Side-chain choices in a minibinder against spore protein YabP

The target is spore protein YabP from Clostridia: MADGQHQLSIINREKLVISGVLQVLNYDEEEILLETTLGYLVIKGSNFNISNLSLETGNLELSGRVNNLSYSEGKGARGKGLMQRLFK

The starting design is a minibinder of 69 residues: SNIPYAAIAKELLALLRTGKVEGFLSDDDLRGFIRIAEQALKQPISQRDKKAAMDLIFEANKIMRRNAQ

Predicted structure:
Amino acid sequence: MADGQHQLSIINREKLVISGVLQVLNYDEEEILLETTLGYLVIKGSNFNISNLSLETGNLELSGRVNNLSYSEGKGARGKGLMQRLFK
Amino acid sequence: SNIPYAAIAKELLALLRTGKVEGFLSDDDLRGFIRIAEQALKQPISQRDKKAAMDLIFEANKIMRRNAQ
């Protein structure tokens, strides 16, 4: 299970290594929405390609061009509904 | 890889989307579906198949959260 620590590394603005991932709520080539131990995280860009995911360890690796990263404070089930309204 | 995880994940996704099996699946079964999708994501599969694997993860987690209510 995820140990509660969330870290995010961006390498060359084209590779992301992320820990503390609790759930992937949306994925396509331009947008990734994550629930993390520190809140919801929206990653926007292009050509996103997930290469590794383990929800048991809470680790995610992906490639793609990163344009924007935004955190929101809505944790848990109640916050999940708010995030969905914001992103439709 | 020798195991066609993406094909398996697509079949499991189709199964969940029928709406006919949810009541027969334990949380352990659903976590197993998630692990299959995670294995598929490690393979050099198409973006369409990656989306299907991610959809399987999303649907399985949705069922488990509903079960926890």
């Amino acid at each position: 299970m995820a140990d509660g620590q969330h870290q995010l590394s961006i390498i060359n603005r084209e590779k992301l290594v992320i820990s503390g991932v609790l759930q992937v709520l949306n994925y396509d080539e331009e947008e990734i929405l994550l629930e993390t131990t520190l809140g919801y995280l929206v990653i926007k860009g292009s050509n996103f390609n997930i290469s590794n995911l383990s929800l048991e360890t809470g680790n995610l690796e992906l490639s793609g061009r990163v344009n924007n990263l935004s955190y929101s404070e809505g944790k848990g089930a109640r916050g999940k509904g708010l995030m969905q309204r914001l992103f439709k | 890889s020798n195991i066609p995880y993406a094909a398996i994940a697509k079949e499991l996704l189709a199964l969940l989307r029928t709406g006919k099996v949810e009541g027969f699946l334990s949380d352990d079964d659903l976590r197993g579906f998630i692990r299959i999708a995670e294995q598929a994501l490690k393979q050099p599969i198409s973006q369409r198949d990656k989306k299907a694997a991610m959809d399987l993860i999303f649907e399985a987690n949705k069922i488990m959260r509903r079960n926890a209510q």

The site lies mainly on the target's strands, in two stretches, Leu22 to Glu29 and Asn49 to Leu55. Target residues Val24, Tyr27, Ile50 and Leu53 form a hydrophobic patch with polar groups around it. The binder covers the patch with its third helix, while its second helix lies against the stretch from Ile50 to Leu55. All structures and changes in binding described here come from computation, not from measurement. Each variant is made from the working design, the best so far, and compared with it.

The first variant combines K20E, Q47R and M54L, and is predicted to bind more weakly than the starting design. Binder Lys20 lies in a loop with no steady target contact, but the other positions are on helix 3, where Gln47 hydrogen-bonds to target Tyr27 and the Phe48 backbone, and Met54 covers the hydrophobic patch. Branched leucine may fit there less well than flexible methionine. The variant cannot be placed reliably on the target, however, and no single mutation can be blamed.

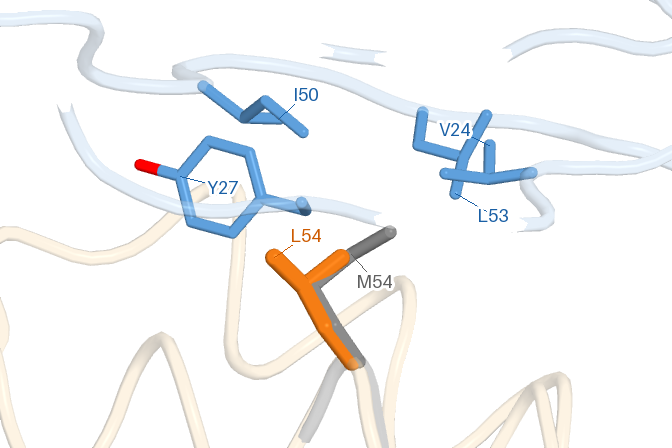
M54L, overlaid on the earlier pose, with the old side chain gray, the new one orange and target Val24, Tyr27, Ile50 and Leu53 blue. In every panel, a dashed line is a polar contact in that particular model; the text follows the consensus of the predictions, so the two can differ.

With E38R, on helix 2, the modelled interaction gets weaker. Binder Glu38 rests against target Leu53 and Ser54 and hydrogen-bonds to the backbone of Leu55. A carboxylate can accept a bond from a backbone NH, whereas the longer arginine is a donor. Losing that bond is a plausible cause, although the arginine's position is uncertain.

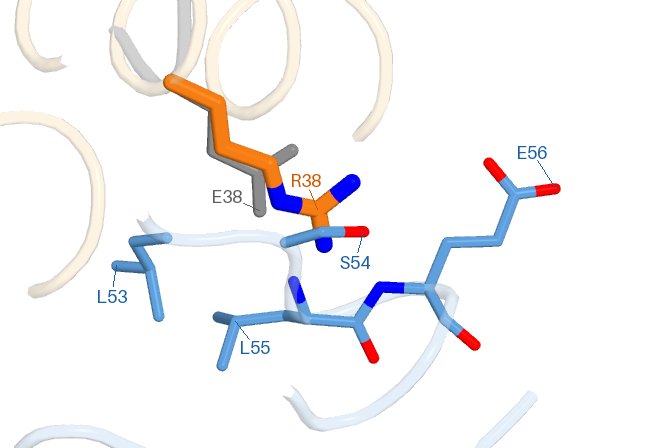
E38R, overlaid on the earlier pose, beside target Leu53, Ser54, Leu55 and Glu56.

Together, L41Y, K50M and R65Q are predicted to be damaging. Binder Leu41, on helix 2, touches target Ile50 and Leu53. On helix 3, Lys50 hydrogen-bonds to target Asn49 and the Ile50 backbone, and Arg65 forms a salt bridge with target Glu35. Tyrosine adds bulk, methionine lacks the bonding amino group, and glutamine lacks the charge. Any of these could matter, and there is no dependable model of the complex to separate them.

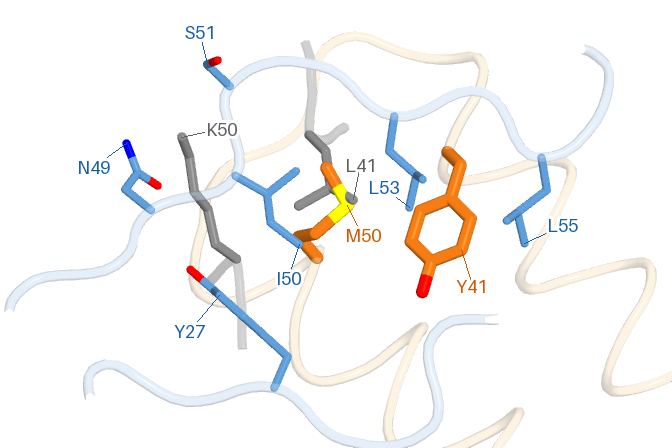
K50M and L41Y near target Tyr27, Asn49, Ile50 and Leu53.

The Q47S variant is predicted to bind more weakly, so the starting design stays in place. Serine is probably too short to reproduce the glutamine's bonds to target Tyr27 and Phe48 or its packing against Asn49. This inference rests on the old contacts, since the variant has no clear binding orientation.

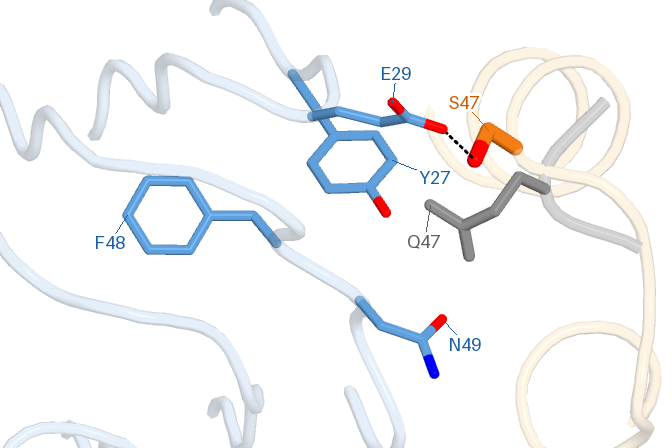
Q47S beside target Tyr27, Glu29, Phe48 and Asn49.

N61Q, on helix 3, makes the modelled interaction much stronger, and this variant becomes the working design. Both amides lie against target Gln23, but glutamine is longer by a methylene group. About one helical turn away, binder Phe58 now reaches target Val24 and Asn26 as well as Leu25. The added length may let the helix settle more favorably along this strand while keeping a polar group at a polar edge.

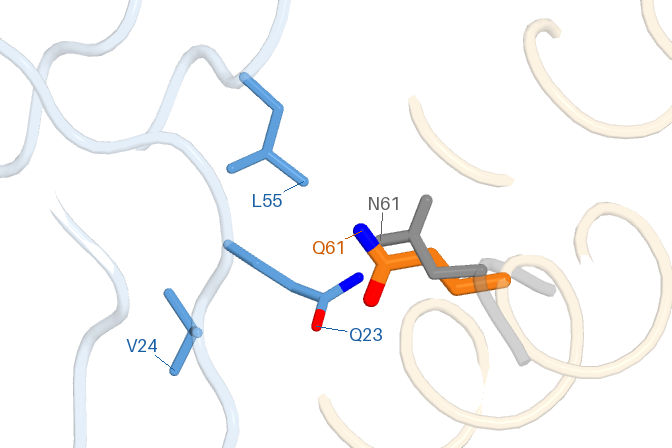
N61Q with target Gln23, Val24 and Leu55.

The L41V variant is predicted to bind more tightly and is carried forward. Valine keeps the contact with target Ile50 but no longer reaches Leu53. Elsewhere, binder Lys51 gains a hydrogen bond to the backbone of target Tyr27, while Phe58 gives up target Val24 and Asn26. These shifts suggest that a smaller hydrophobic side chain on helix 2 changes how the whole binder sits.

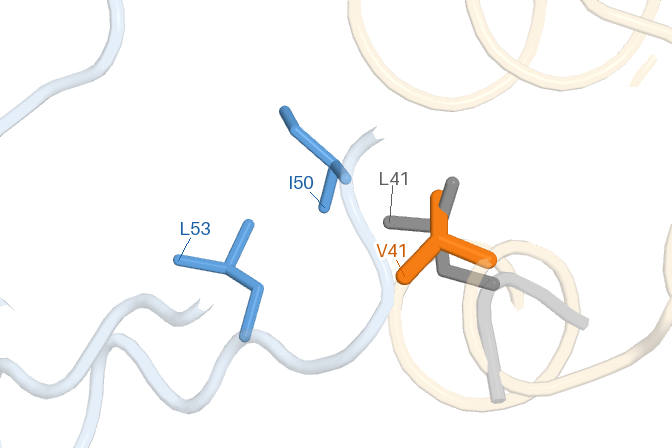
L41V with target Ile50 and Leu53.

K42D, also on helix 2, is predicted to be severely damaging. The lysine lies against target Asn52, whereas the aspartate hydrogen-bonds to that residue's backbone. The new bond may be poor compensation for losing the long side chain, and a negative charge may be unwelcome on a site with several acidic residues. The contacts alone do not explain the size of the effect.

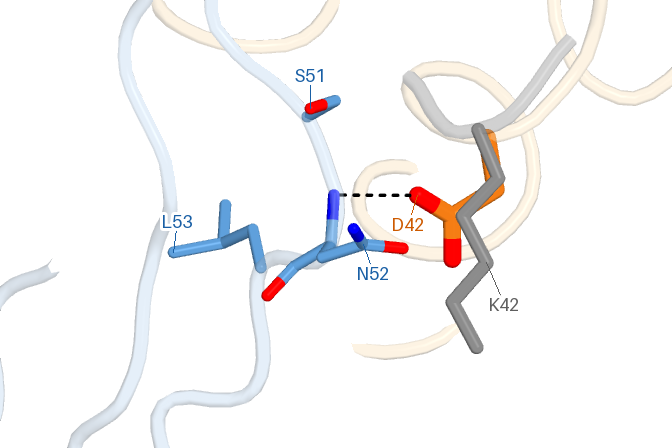
K42D beside target Ser51, Asn52 and Leu53.

With I57V, on helix 3, the modelled interaction gets stronger, and the mutation joins N61Q and L41V in the working design. Isoleucine only grazes target Leu53 and Leu55. Valine, although smaller, packs against Leu53, and binder Gln61 gains contact with target Leu55. Removing a methyl group may allow the surfaces to approach more closely.

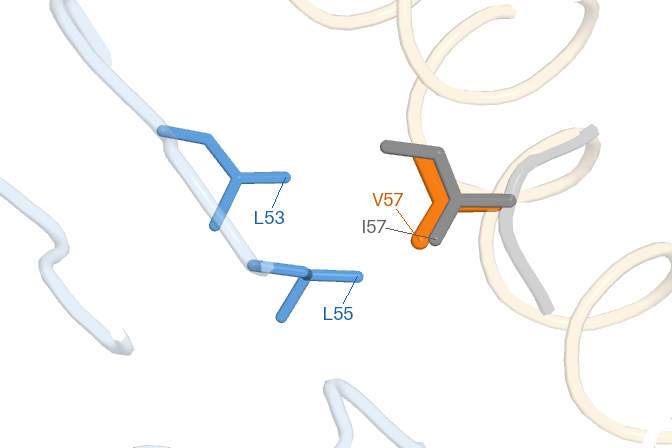
I57V with target Leu53 and Leu55.

A variant carrying V41N, Q47R and R65E is predicted to bind far more weakly. Asparagine puts a polar amide where valine meets target Ile50. Arginine replaces a glutamine that bonds to target Tyr27 and fits against Glu29 and Asn49. Glutamate reverses the charge of binder Arg65, which bonds to target Gln23 and pairs with Glu35. Each is a possible liability, but their effects cannot be separated, and no trustworthy bound arrangement emerges.

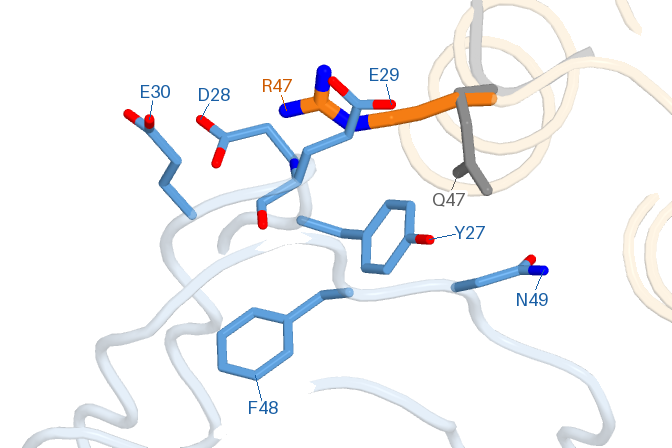
Q47R, overlaid on the earlier pose, near target Tyr27, Glu29, Phe48 and Asn49.

K51A, on helix 3, weakens the modelled interaction. Binder Lys51 hydrogen-bonds to the backbone of target Tyr27 and lies along Asp28, where its positive charge should be well suited. Alanine makes only glancing contact with Tyr27, so the cost probably reflects the missing reach and amino group.

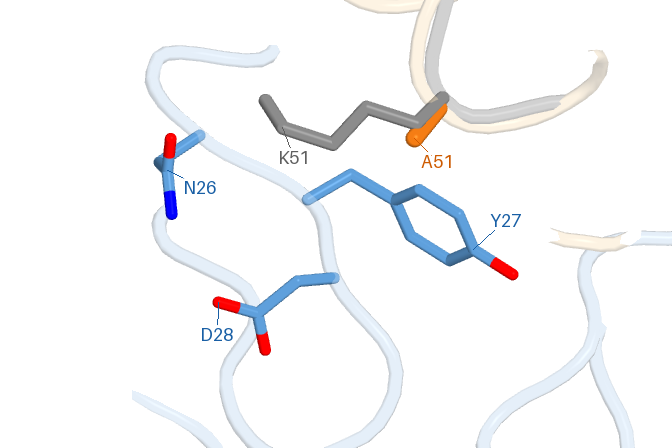
K51A beside target Asn26, Tyr27 and Asp28.

Weaker binding is predicted for K42H. In the current working design, Lys42 only brushes target Ser51 and Asn52, whereas histidine both packs against Asn52 and hydrogen-bonds to it. The contacts therefore do not account for the result. Histidine is mostly neutral, so this variant and K42D both give up a positive charge, which may matter more than a local bond.

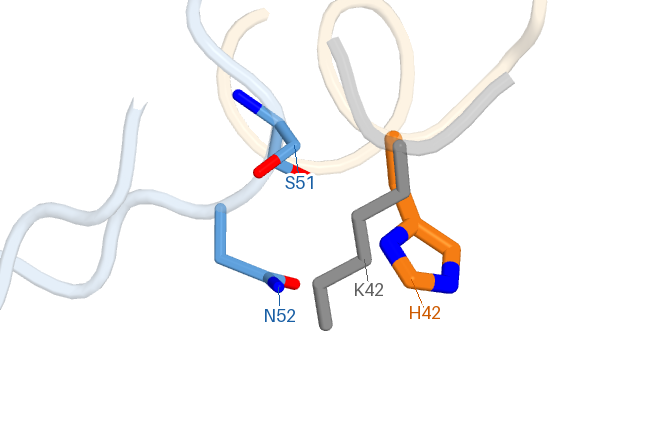
K42H with target Ser51 and Asn52.

The modelled interaction gets much weaker with V41W. Valine sits compactly against target Ile50, and the tryptophan variant finds no reliable fit. The large indole probably crowds the interface, a reading consistent with the earlier preference for valine over leucine.

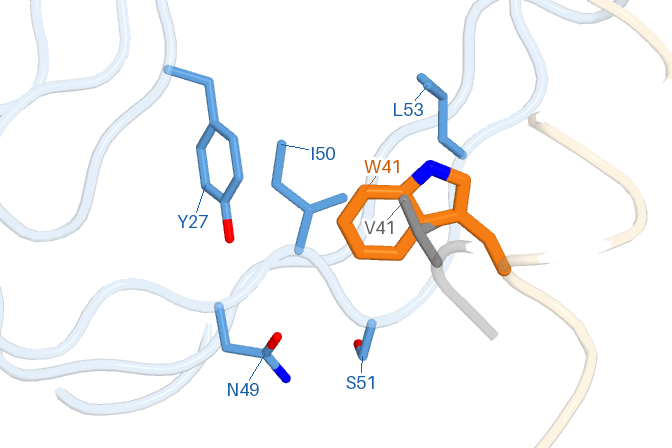
V41W among target Tyr27, Asn49, Ile50, Ser51 and Leu53.

M54F is predicted to be highly damaging. Phenylalanine touches the same target residues as methionine: Val24, Tyr27, Ile50 and Leu53. The losses appear among its neighbors on helix 3. Binder Gln47 no longer packs against target Asn49, nor Lys50 against target Ile50, and Lys51 loses its bond to the target's Tyr27 backbone. The rigid ring may prop the helix away from a surface to which methionine can mold itself.

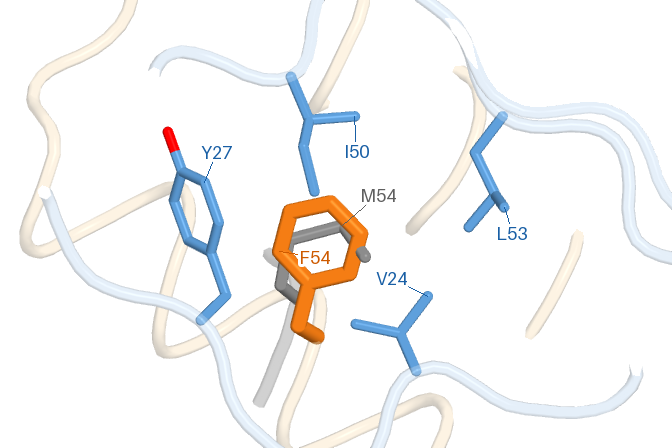
M54F against target Val24, Tyr27, Ile50 and Leu53.

The E38L variant is predicted to bind much more weakly. Leucine could in principle cover target Leu53 and Ser54, but its side chain cannot bond to the Leu55 backbone, and the binder's placement becomes uncertain. Taken with E38R, this suggests that the position needs a hydrogen-bond acceptor as well as packing.

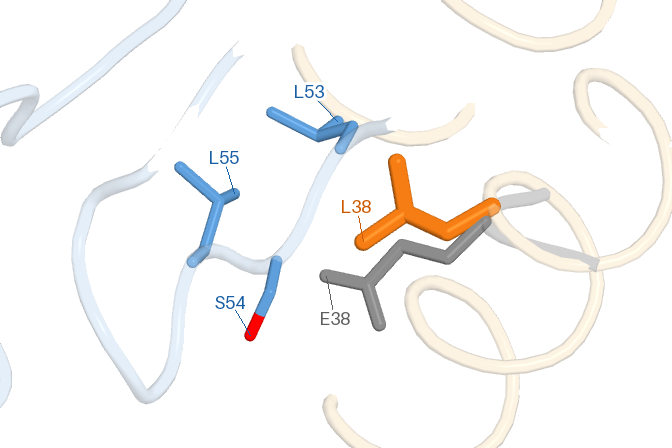
E38L, overlaid on the earlier pose, beside target Leu53, Ser54 and Leu55.

V41T makes the modelled interaction weaker. Threonine has nearly the shape of valine and keeps the contact with target Ile50, but exchanges a methyl group for a hydroxyl. The likely cost is that of placing a polar group against a hydrophobic side chain without gaining a hydrogen bond to the target.

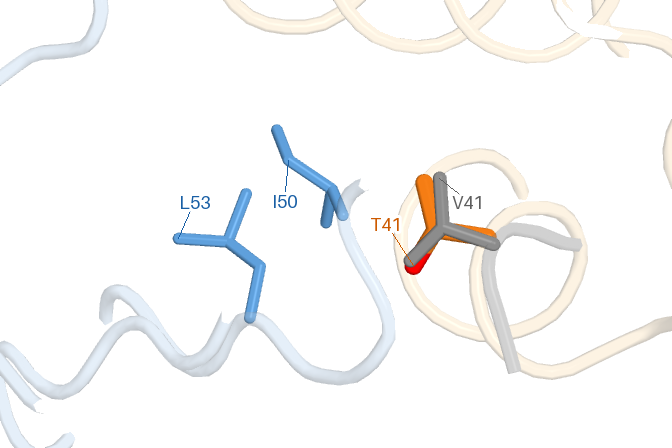
V41T with target Ile50 and Leu53.

The combination of V41T, Q47P and F58I is predicted to be advantageous, and all three mutations enter the working design. Thr41 still meets target Ile50. Pro47 gives up the glutamine's bond to target Tyr27 and its packing against Asn49, and only skims Glu29. Ile58 spreads over target Val24, Leu25 and Asn26, where phenylalanine reaches only Leu25. Meanwhile binder Gln61 loses its bond to the target's Leu22 backbone and its contact with Leu55.

Since V41T alone is unfavorable, the gain probably comes from one or both of the other mutations. Isoleucine may fit the strand better than a flat ring does. Proline, near the start of helix 3, may steady the backbone in a way serine cannot. Neither is tested alone, so neither can take the credit.

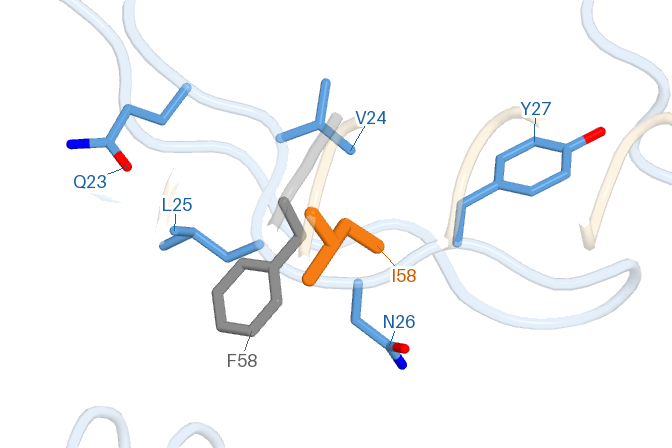
F58I along target Gln23, Val24, Leu25, Asn26 and Tyr27.

With K51Y, the binder is predicted to bind more weakly. Tyrosine lies against target Tyr27, Asp28 and Glu29 and hydrogen-bonds to the Phe48 backbone. However, the lysine's bond to the Tyr27 backbone disappears, and binder Lys50 stops packing against target Asn49. As with K51A, losing that bond and the positive charge beside acidic residues may be decisive, even though the new side chain here touches more of the target.

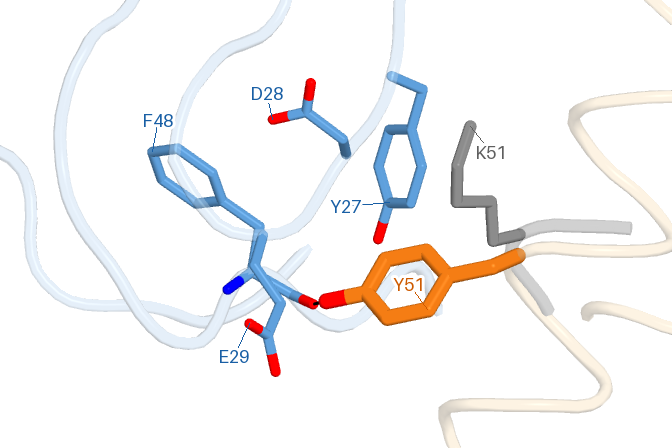
K51Y beside target Tyr27, Asp28, Glu29 and Phe48.

The best design of the series carries L41T, Q47P, I57V, F58I and N61Q relative to the start. It is predicted to bind far more tightly than the starting design, and its interface is modelled with confidence. Its sequence is: SNIPYAAIAKELLALLRTGKVEGFLSDDDLRGFIRIAEQATKQPISPRDKKAAMDLVIEAQKIMRRNAQ

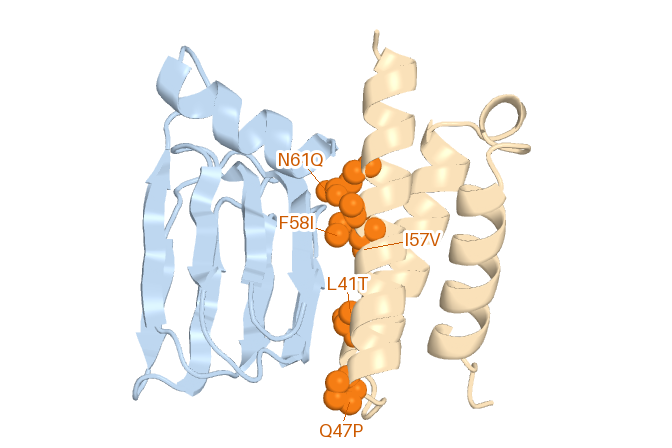
The whole final complex, with the target pale blue, the binder pale orange and the side chains that differ from the start as orange spheres.

Against this target, the predictions favor a hydrophobic center built from flexible or compact side chains. Binder Met54 covers target Val24, Tyr27, Ile50 and Leu53, and Val57 meets target Leu53. Binder position 41 calls for a small branched residue against target Ile50, with valine preferred in direct comparison, although the best design carries threonine. Binder Ile58, along target Val24 to Asn26, and Pro47 are supported only as part of a combination.

Around that center, the predictions favor polar side chains with enough reach to bond to the target's backbone: binder Glu38 to Leu55, Lys50 to Ile50, Lys51 to Tyr27 and Gln61 to Val24. Binder Lys42 and Arg65 complete the rim at target Asn52 and Gln23, though neither Lys50 nor Arg65 is tested alone. The changes to avoid are aromatic bulk at binder positions 41 and 54, serine at 47, loss of the carboxylate at 38, and replacement of the lysines at 42 and 51, even when the substitute offers new contacts.